Client: The target is an Amycolatopsis protein of peptidase inhibitor family I36, possibly just one domain: MRKRAKAFLCAVLSAAGLAVAPGPASAAAAECSPNFDHICLWSDINYHNGYGAWASSVAKLPTALNGKVSSLKNFMPGAVIFYSVENYGGSYFCIDQDGVDGDLRNRYGDGITWNDRIRSFRYYPGGFCNPP

My starting design is a 76-residue minibinder: QVRRVTLRAWRNLAGRLSVSVALRDDRDRVLGAALYRGRDGELVSYDVPDVDYEPSPDDRRYAREAAVRELRRAAA

Modelled complex:
Amino acid sequence: MRKRAKAFLCAVLSAAGLAVAPGPASAAAAECSPNFDHICLWSDINYHNGYGAWASSVAKLPTALNGKVSSLKNFMPGAVIFYSVENYGGSYFCIDQDGVDGDLRNRYGDGITWNDRIRSFRYYPGGFCNPP
Amino acid sequence: QVRRVTLRAWRNLAGRLSVSVALRDDRDRVLGAALYRGRDGELVSYDVPDVDYEPSPDDRRYAREAAVRELRRAAA
């Protein structure tokens, strides 16, 4: 018998019930730590200004961050792949659990900076960017 | 159908221990991956890649028991 198990038992539930909404100030960033399972994005370098945090994959970033991310921290319990096009499309790069990037101007893909370039990201529970 | 499981244990910066279990077929493709925490093996998340697979109750039980053993070993 053929059945399709859904890959998102936990992730889809997290996406449908986003636990942390984007905030206008850094006060919500207090939950961006290894004690919580969040992927956290900022619109300015060094974890400043526009902020959003999620517990699941995001196919389209909110307007305040879509194509405007300059720093990030990954405290999800698995790797996160960031994409240049909505719906997990285009160029990509990967950040392992506990990985951070305070200045995406210094990260390059295809000869182009990743600053202000991220439009979606996908979380992989228990995944690693470079599995052994 | 599952032919092999592989396990990986790690701690994050806060010291939270996790074990992932990858369910693999006879071509070593990942059929599903599950993440467990705690001494009781609480399922944290589960991902099925783009293969058409649903693990049997026996496969799920085997994966969880393997994860619990590894969680207890790694917590020592």

Where does it sit?

Consultant: Mostly against target loops, around Pro34 to Asp37, Pro77, Gln97 and Asp98, and Pro125 to Phe128. All structures and outcomes here are computed predictions, and real binding may differ.

Client: Does Y46I/D52F increase binding, decrease it or leave it unchanged?

Consultant: Predicted binding is about unchanged, so the starting design stays. Binder Tyr46 and Asp52 touch target Leu9 and Arg2, respectively, but the variant's placement is too uncertain to say what replaces those contacts.

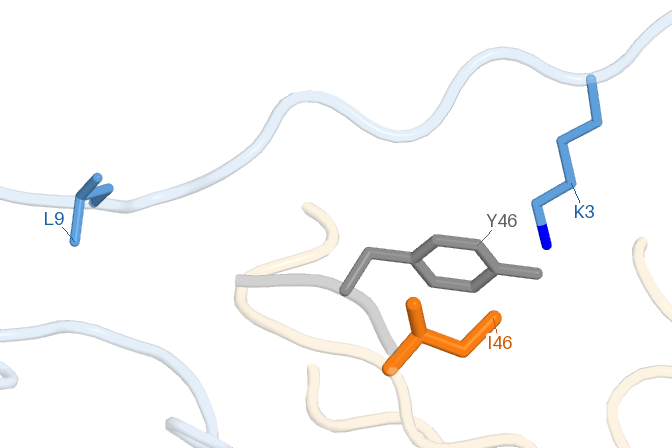
Y46I near target Lys3 and Leu9, with the old side chain gray, the new one orange and target residues blue. Each close-up shows one of several predicted models, with close polar atoms joined by dashes; some don't hold up in repeat predictions, and the text doesn't count them.

Client: Is R8I/L35H/R37Y a stronger or weaker candidate?

Consultant: Weaker in the model, with no reliable pose. Tyrosine cannot reproduce binder Arg37's salt bridge to target Asp37, which may matter, though the binder's Arg8 and Leu35 contacts change too.

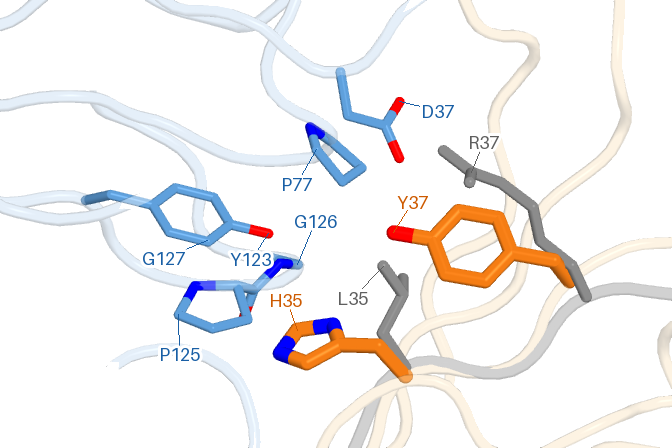
R37Y and L35H overlaid on the earlier pose, near target Asp37, Pro77 and Pro125.

Client: Is N12D/D52I/E54F a downgrade?

Consultant: Yes, a predicted downgrade, without a clear pose. Binder Asn12 hydrogen-bonds to target Pro34's backbone, and aspartate lacks the donor, which is one possible cause.

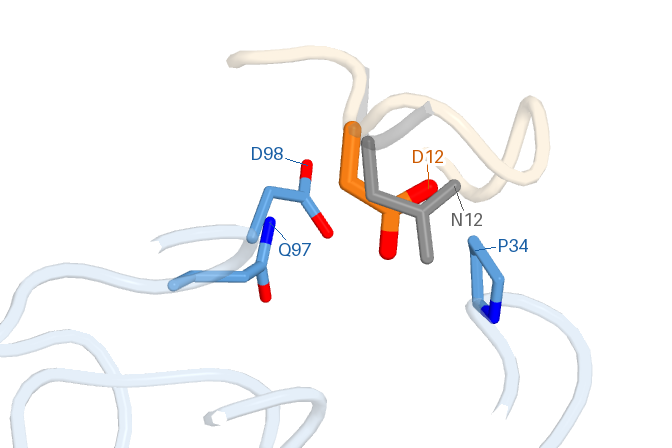
N12D overlaid on the earlier pose, near target Pro34, Gln97 and Asp98.

Client: Is R8V/D47F worth pursuing?

Consultant: Not for binding, which is predicted to stay level. The pose shifts, with binder Val8 keeping arginine's contacts to target Phe128 and Pro132, while binder Phe47 only grazes target Leu9 and Pro125.

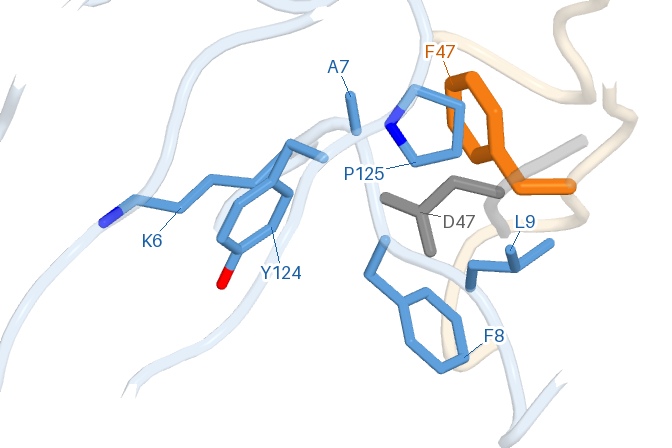
D47F near target Leu9, Tyr124 and Pro125.

Client: How would you classify L13W/A14N/D52Y?

Consultant: Predicted binding decreases, and placement is uncertain. Binder Leu13 and Ala14 both nestle against target Pro34, so larger replacements may crowd that loop.

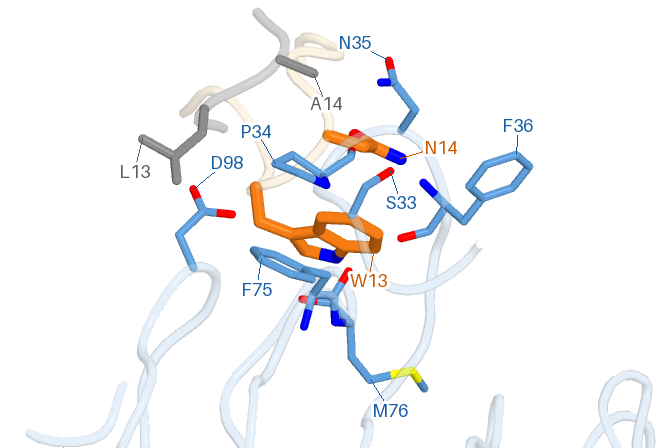
L13W and A14N overlaid on the earlier pose, near target Pro34, Asn35 and Asp98.

Client: Stronger or weaker with L13H/V44I?

Consultant: Weaker, the model suggests, with no dependable pose. Binder Val44 has no steady target contact, so suspicion falls on replacing Leu13, whose nonpolar side chain seems suited to target Pro34.

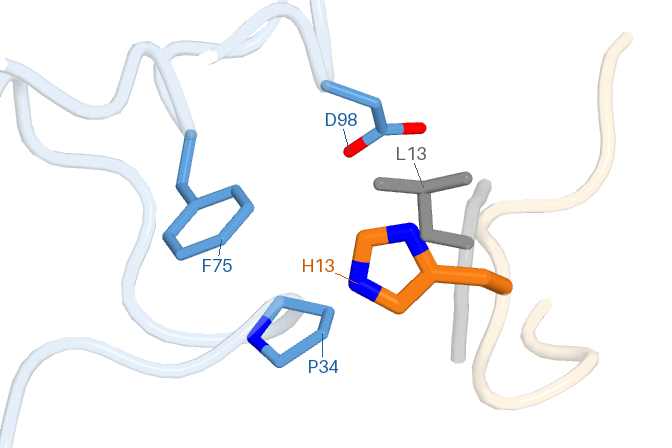
L13H near target Pro34, Phe75 and Asp98.

Client: Would N12D/L13P/V44D be a step down?

Consultant: Yes, it is expected to be, and its pose is unresolved. Binder Leu13's backbone hydrogen-bonds to target Asp98. Proline has no backbone NH and Asp12 no side-chain donor, so either could undermine this loop.

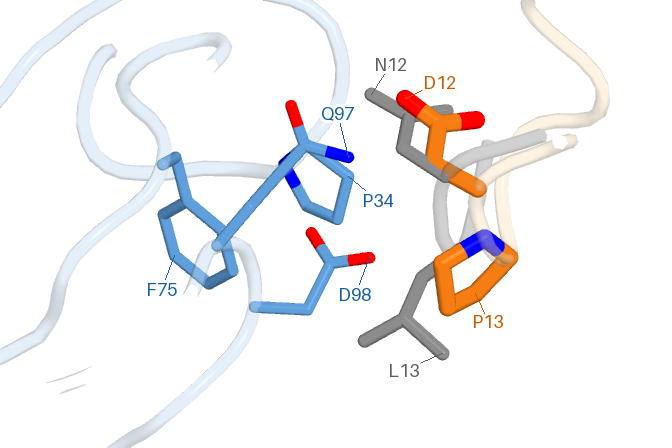
L13P and N12D overlaid on the earlier pose, near target Pro34 and Asp98.

Client: Does R8M/N12Y/R37K merit pursuing?

Consultant: No, predicted binding is worse, and no pose is trustworthy. Lysine preserves the charge facing target Asp37, but tyrosine may be too bulky for binder Asn12's place beside target Pro34.

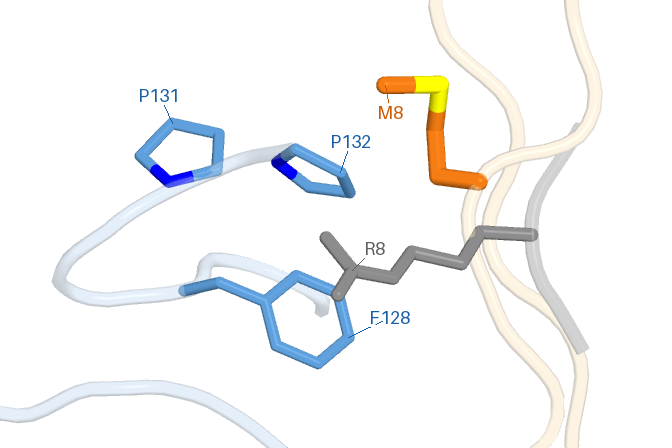
R8M overlaid on the earlier pose, near target Phe128, Pro131 and Pro132.

Client: Which way does R8I/L13K/D47N move binding?

Consultant: Down, by prediction, with placement unclear. Lysine puts a charge where binder Leu13 meets target Pro34; nearby target Asp98 apparently cannot compensate, though the other mutations may contribute.

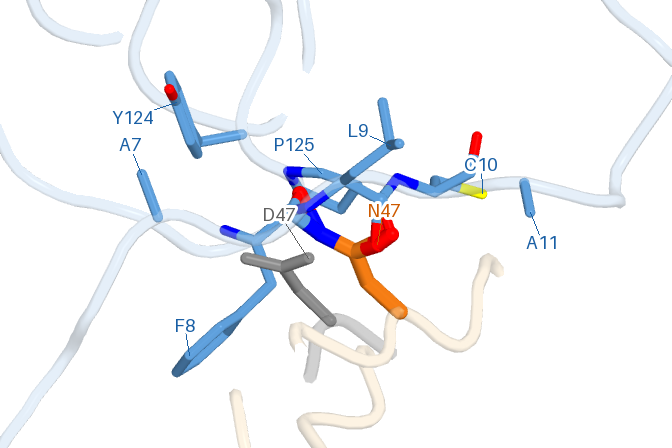
D47N near target Leu9, Tyr124 and Pro125.

Client: Is N12K/V48Q stronger or weaker?

Consultant: Computed to be weaker, with no settled pose. Binder Val48 makes no steady target contact, so the likelier cause is long lysine failing to mimic Asn12's bond to target Pro34.

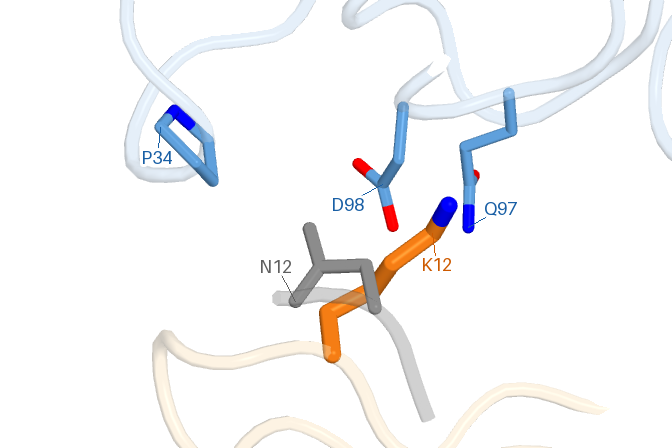
N12K overlaid on the earlier pose, near target Pro34, Gln97 and Asp98.

Client: Should I consider W10R/G38P/S45A a downgrade?

Consultant: No, a predicted upgrade, and it becomes the best design so far. Like tryptophan, binder Arg10 lies against target Phe128, but it adds hydrogen bonds to the backbone of target Gly126 and Gly127, where exposed carbonyls could suit arginine. Binder Pro38 and Ala45 make no steady target contact. The pose shifts, and binder Asp47 trades target Pro125 for a salt bridge to target Arg122. No mutation earns sole credit.

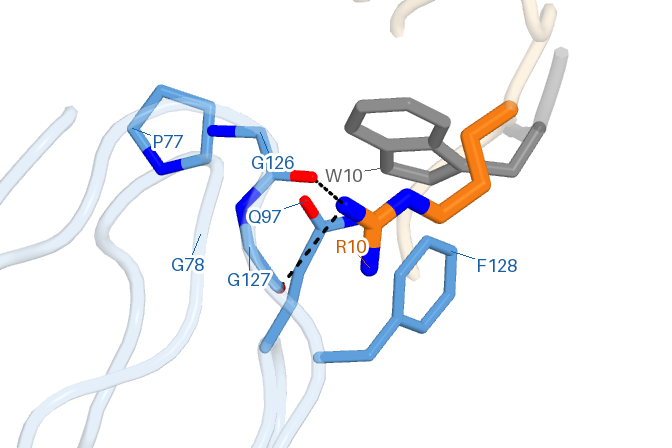
W10R near target Gln97, Gly126, Gly127 and Phe128.

Client: Is N12S/L43H worth taking further?

Consultant: No, it is modelled to bind worse. Binder Ser12, perhaps too short, loses the bond to target Pro34 and only brushes target Gln97 and Asp98. Binder position 43 stays off the interface.

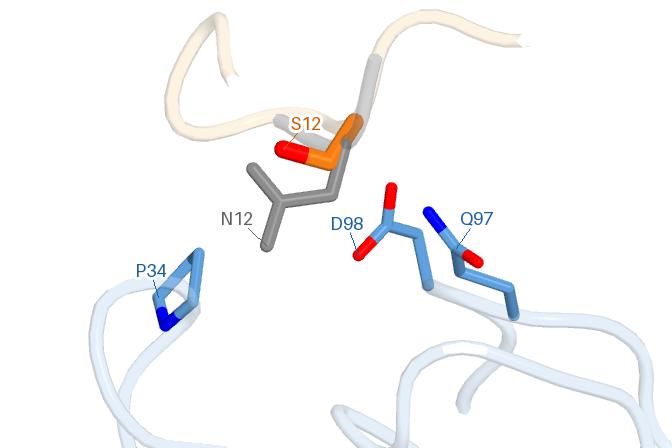
N12S near target Pro34, Gln97 and Asp98.

Client: How do you classify R8H/V51A?

Consultant: A large predicted increase, so both mutations carry forward. Binder His8 meets target Phe128 and Pro132 as arginine does, Ala51 has no steady contact, and the shifted pose loses the salt bridge to target Arg122. These contacts don't explain the gain.

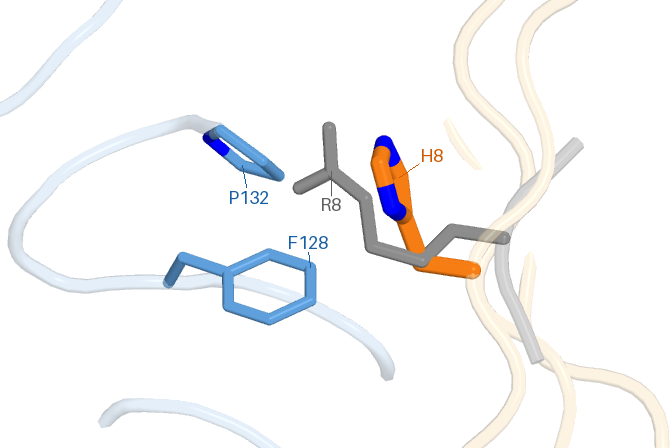
R8H near target Phe128 and Pro132.

Client: Would S20F/A22G/V68A be stronger or weaker?

Consultant: Far weaker, the model indicates. Binder Phe20 still touches target Gly126, but loses serine's hydrogen bond to that backbone and its contact with target Phe128. Binder positions 22 and 68 lack steady target contacts, so shrinking them might instead loosen the binder's fold.

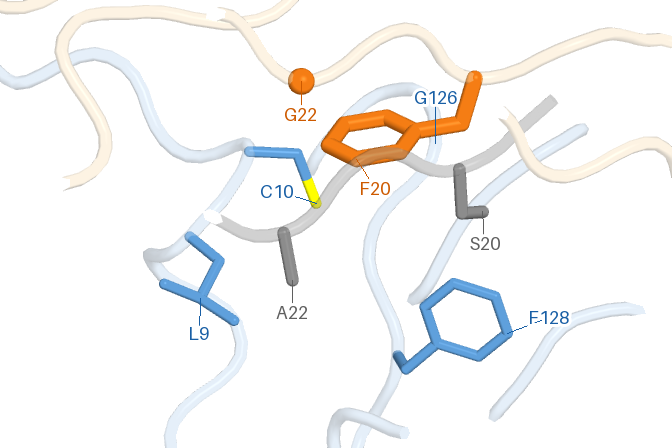
S20F and A22G near target Leu9, Gly126 and Phe128.

Client: Is H8R/R10W a downgrade from the best design so far?

Consultant: Yes, a large one by prediction. Binder Trp10 touches target Pro77, Gln97 and Phe128 but loses the bonds to the glycine backbone, while binder Arg8 loses target Pro132. Either reversal could be responsible.

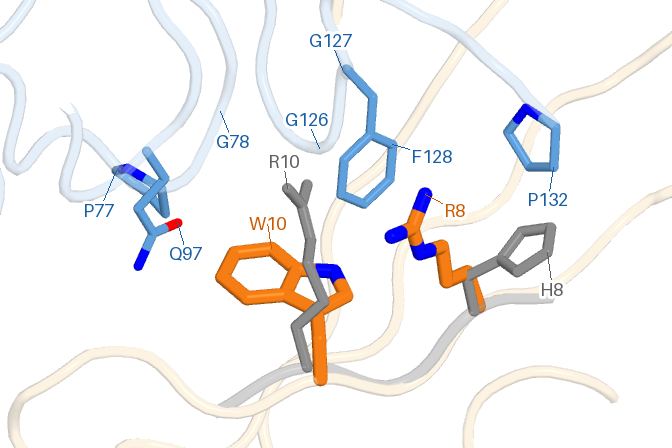
R10W and H8R near target Gly126, Gly127, Phe128 and Pro132.

Client: Is S20F/E54R worth pursuing?

Consultant: Yes, it is predicted to bind better, and both mutations are kept. Binder Phe20 rests against target Pro125 and Gly126, while Arg54 has no steady contact. In the shifted pose, binder Arg10 loses its bond to target Gly127, but binder Tyr46 reaches target Met76 and hydrogen-bonds to target Asp37. The earlier S20F loss therefore seems to depend on its accompanying mutations.

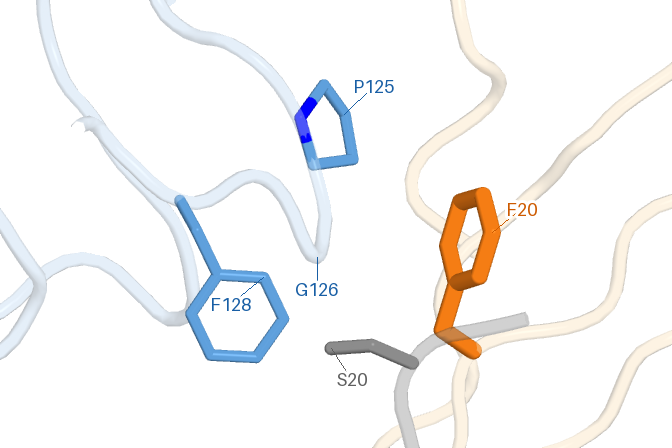
S20F near target Pro125, Gly126 and Phe128.

Client: Does Y46A/D47L raise or lower binding?

Consultant: Predicted binding falls sharply. Binder Tyr46 bonds to target Asp37 and lies against target Met76, Pro77, Tyr123 and Pro125; alanine loses all of this. Binder Leu47's closer contact with target Pro125 apparently cannot compensate.

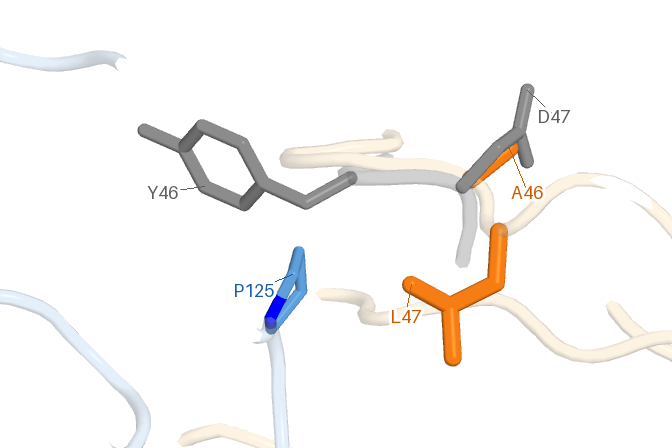
Y46A and D47L near target Pro125, with the old binder overlaid on the new pose.

Client: Is H8R/V68A a stronger or weaker candidate?

Consultant: Far weaker in the model. Binder His8 only skims target Gly126 and Phe128. Arg8 leans on that phenylalanine, but the pose shifts and binder Tyr46 loses its packing against target Asp37. Binder Ala68 has no steady contact, yet each mutation appears in another large loss, so blame is unclear.

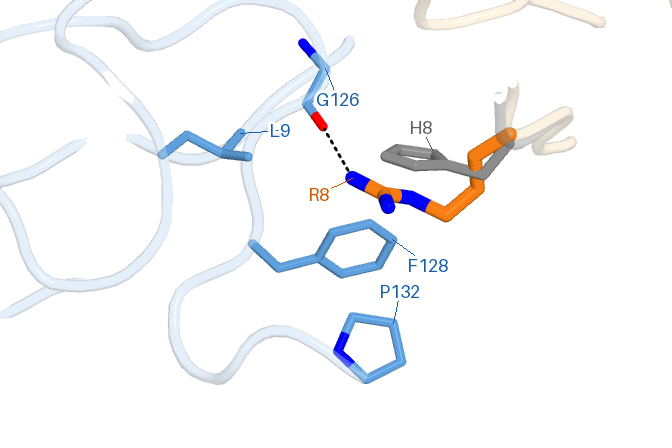
H8R near target Gly126, Phe128 and Pro132, with the old binder overlaid on the new pose.

Client: Which design is best overall?

Consultant: The one from the S20F/E54R round, carrying R8H/W10R/S20F/G38P/S45A/V51A/E54R. It is predicted to bind far better than the start, with a confidently modelled interface: QVRRVTLHARRNLAGRLSVFVALRDDRDRVLGAALYRPRDGELVAYDVPDADYRPSPDDRRYAREAAVRELRRAAA

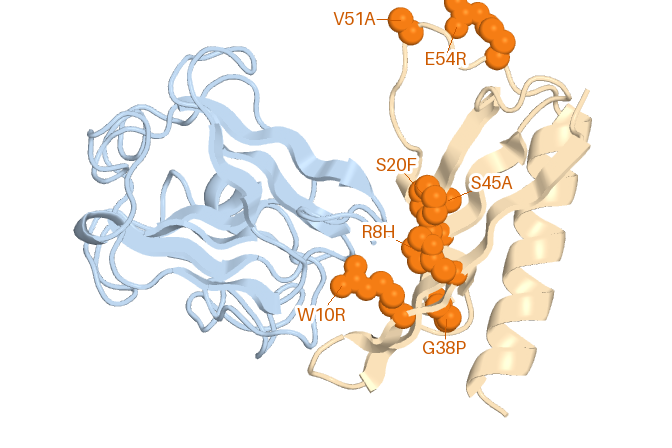
The final complex, with the target pale blue, the binder pale orange and side chains that differ from the start as orange spheres.

Client: What does this target want from a binder?

Consultant: Around target Pro34, the predictions favor a hydrogen-bonding asparagine at binder position 12, a nonpolar leucine at 13 with its backbone bonded to target Asp98, and a small alanine at 14. Target Asp37 takes salt bridges from binder Arg16, Arg37 and Arg39, plus a hydrogen bond from Tyr46. That tyrosine joins binder Phe20, Leu35 and Val48 in covering the nonpolar patch around target Pro77 and Pro125. Near target Phe128, the favored binder pair is His8 and Arg10.

The predictions discourage replacing binder Asn12 or Leu13, stripping Tyr46's ring, restoring Arg8 or Trp10, and shrinking Val68. These mutations all come in combinations, so their individual effects remain inferences.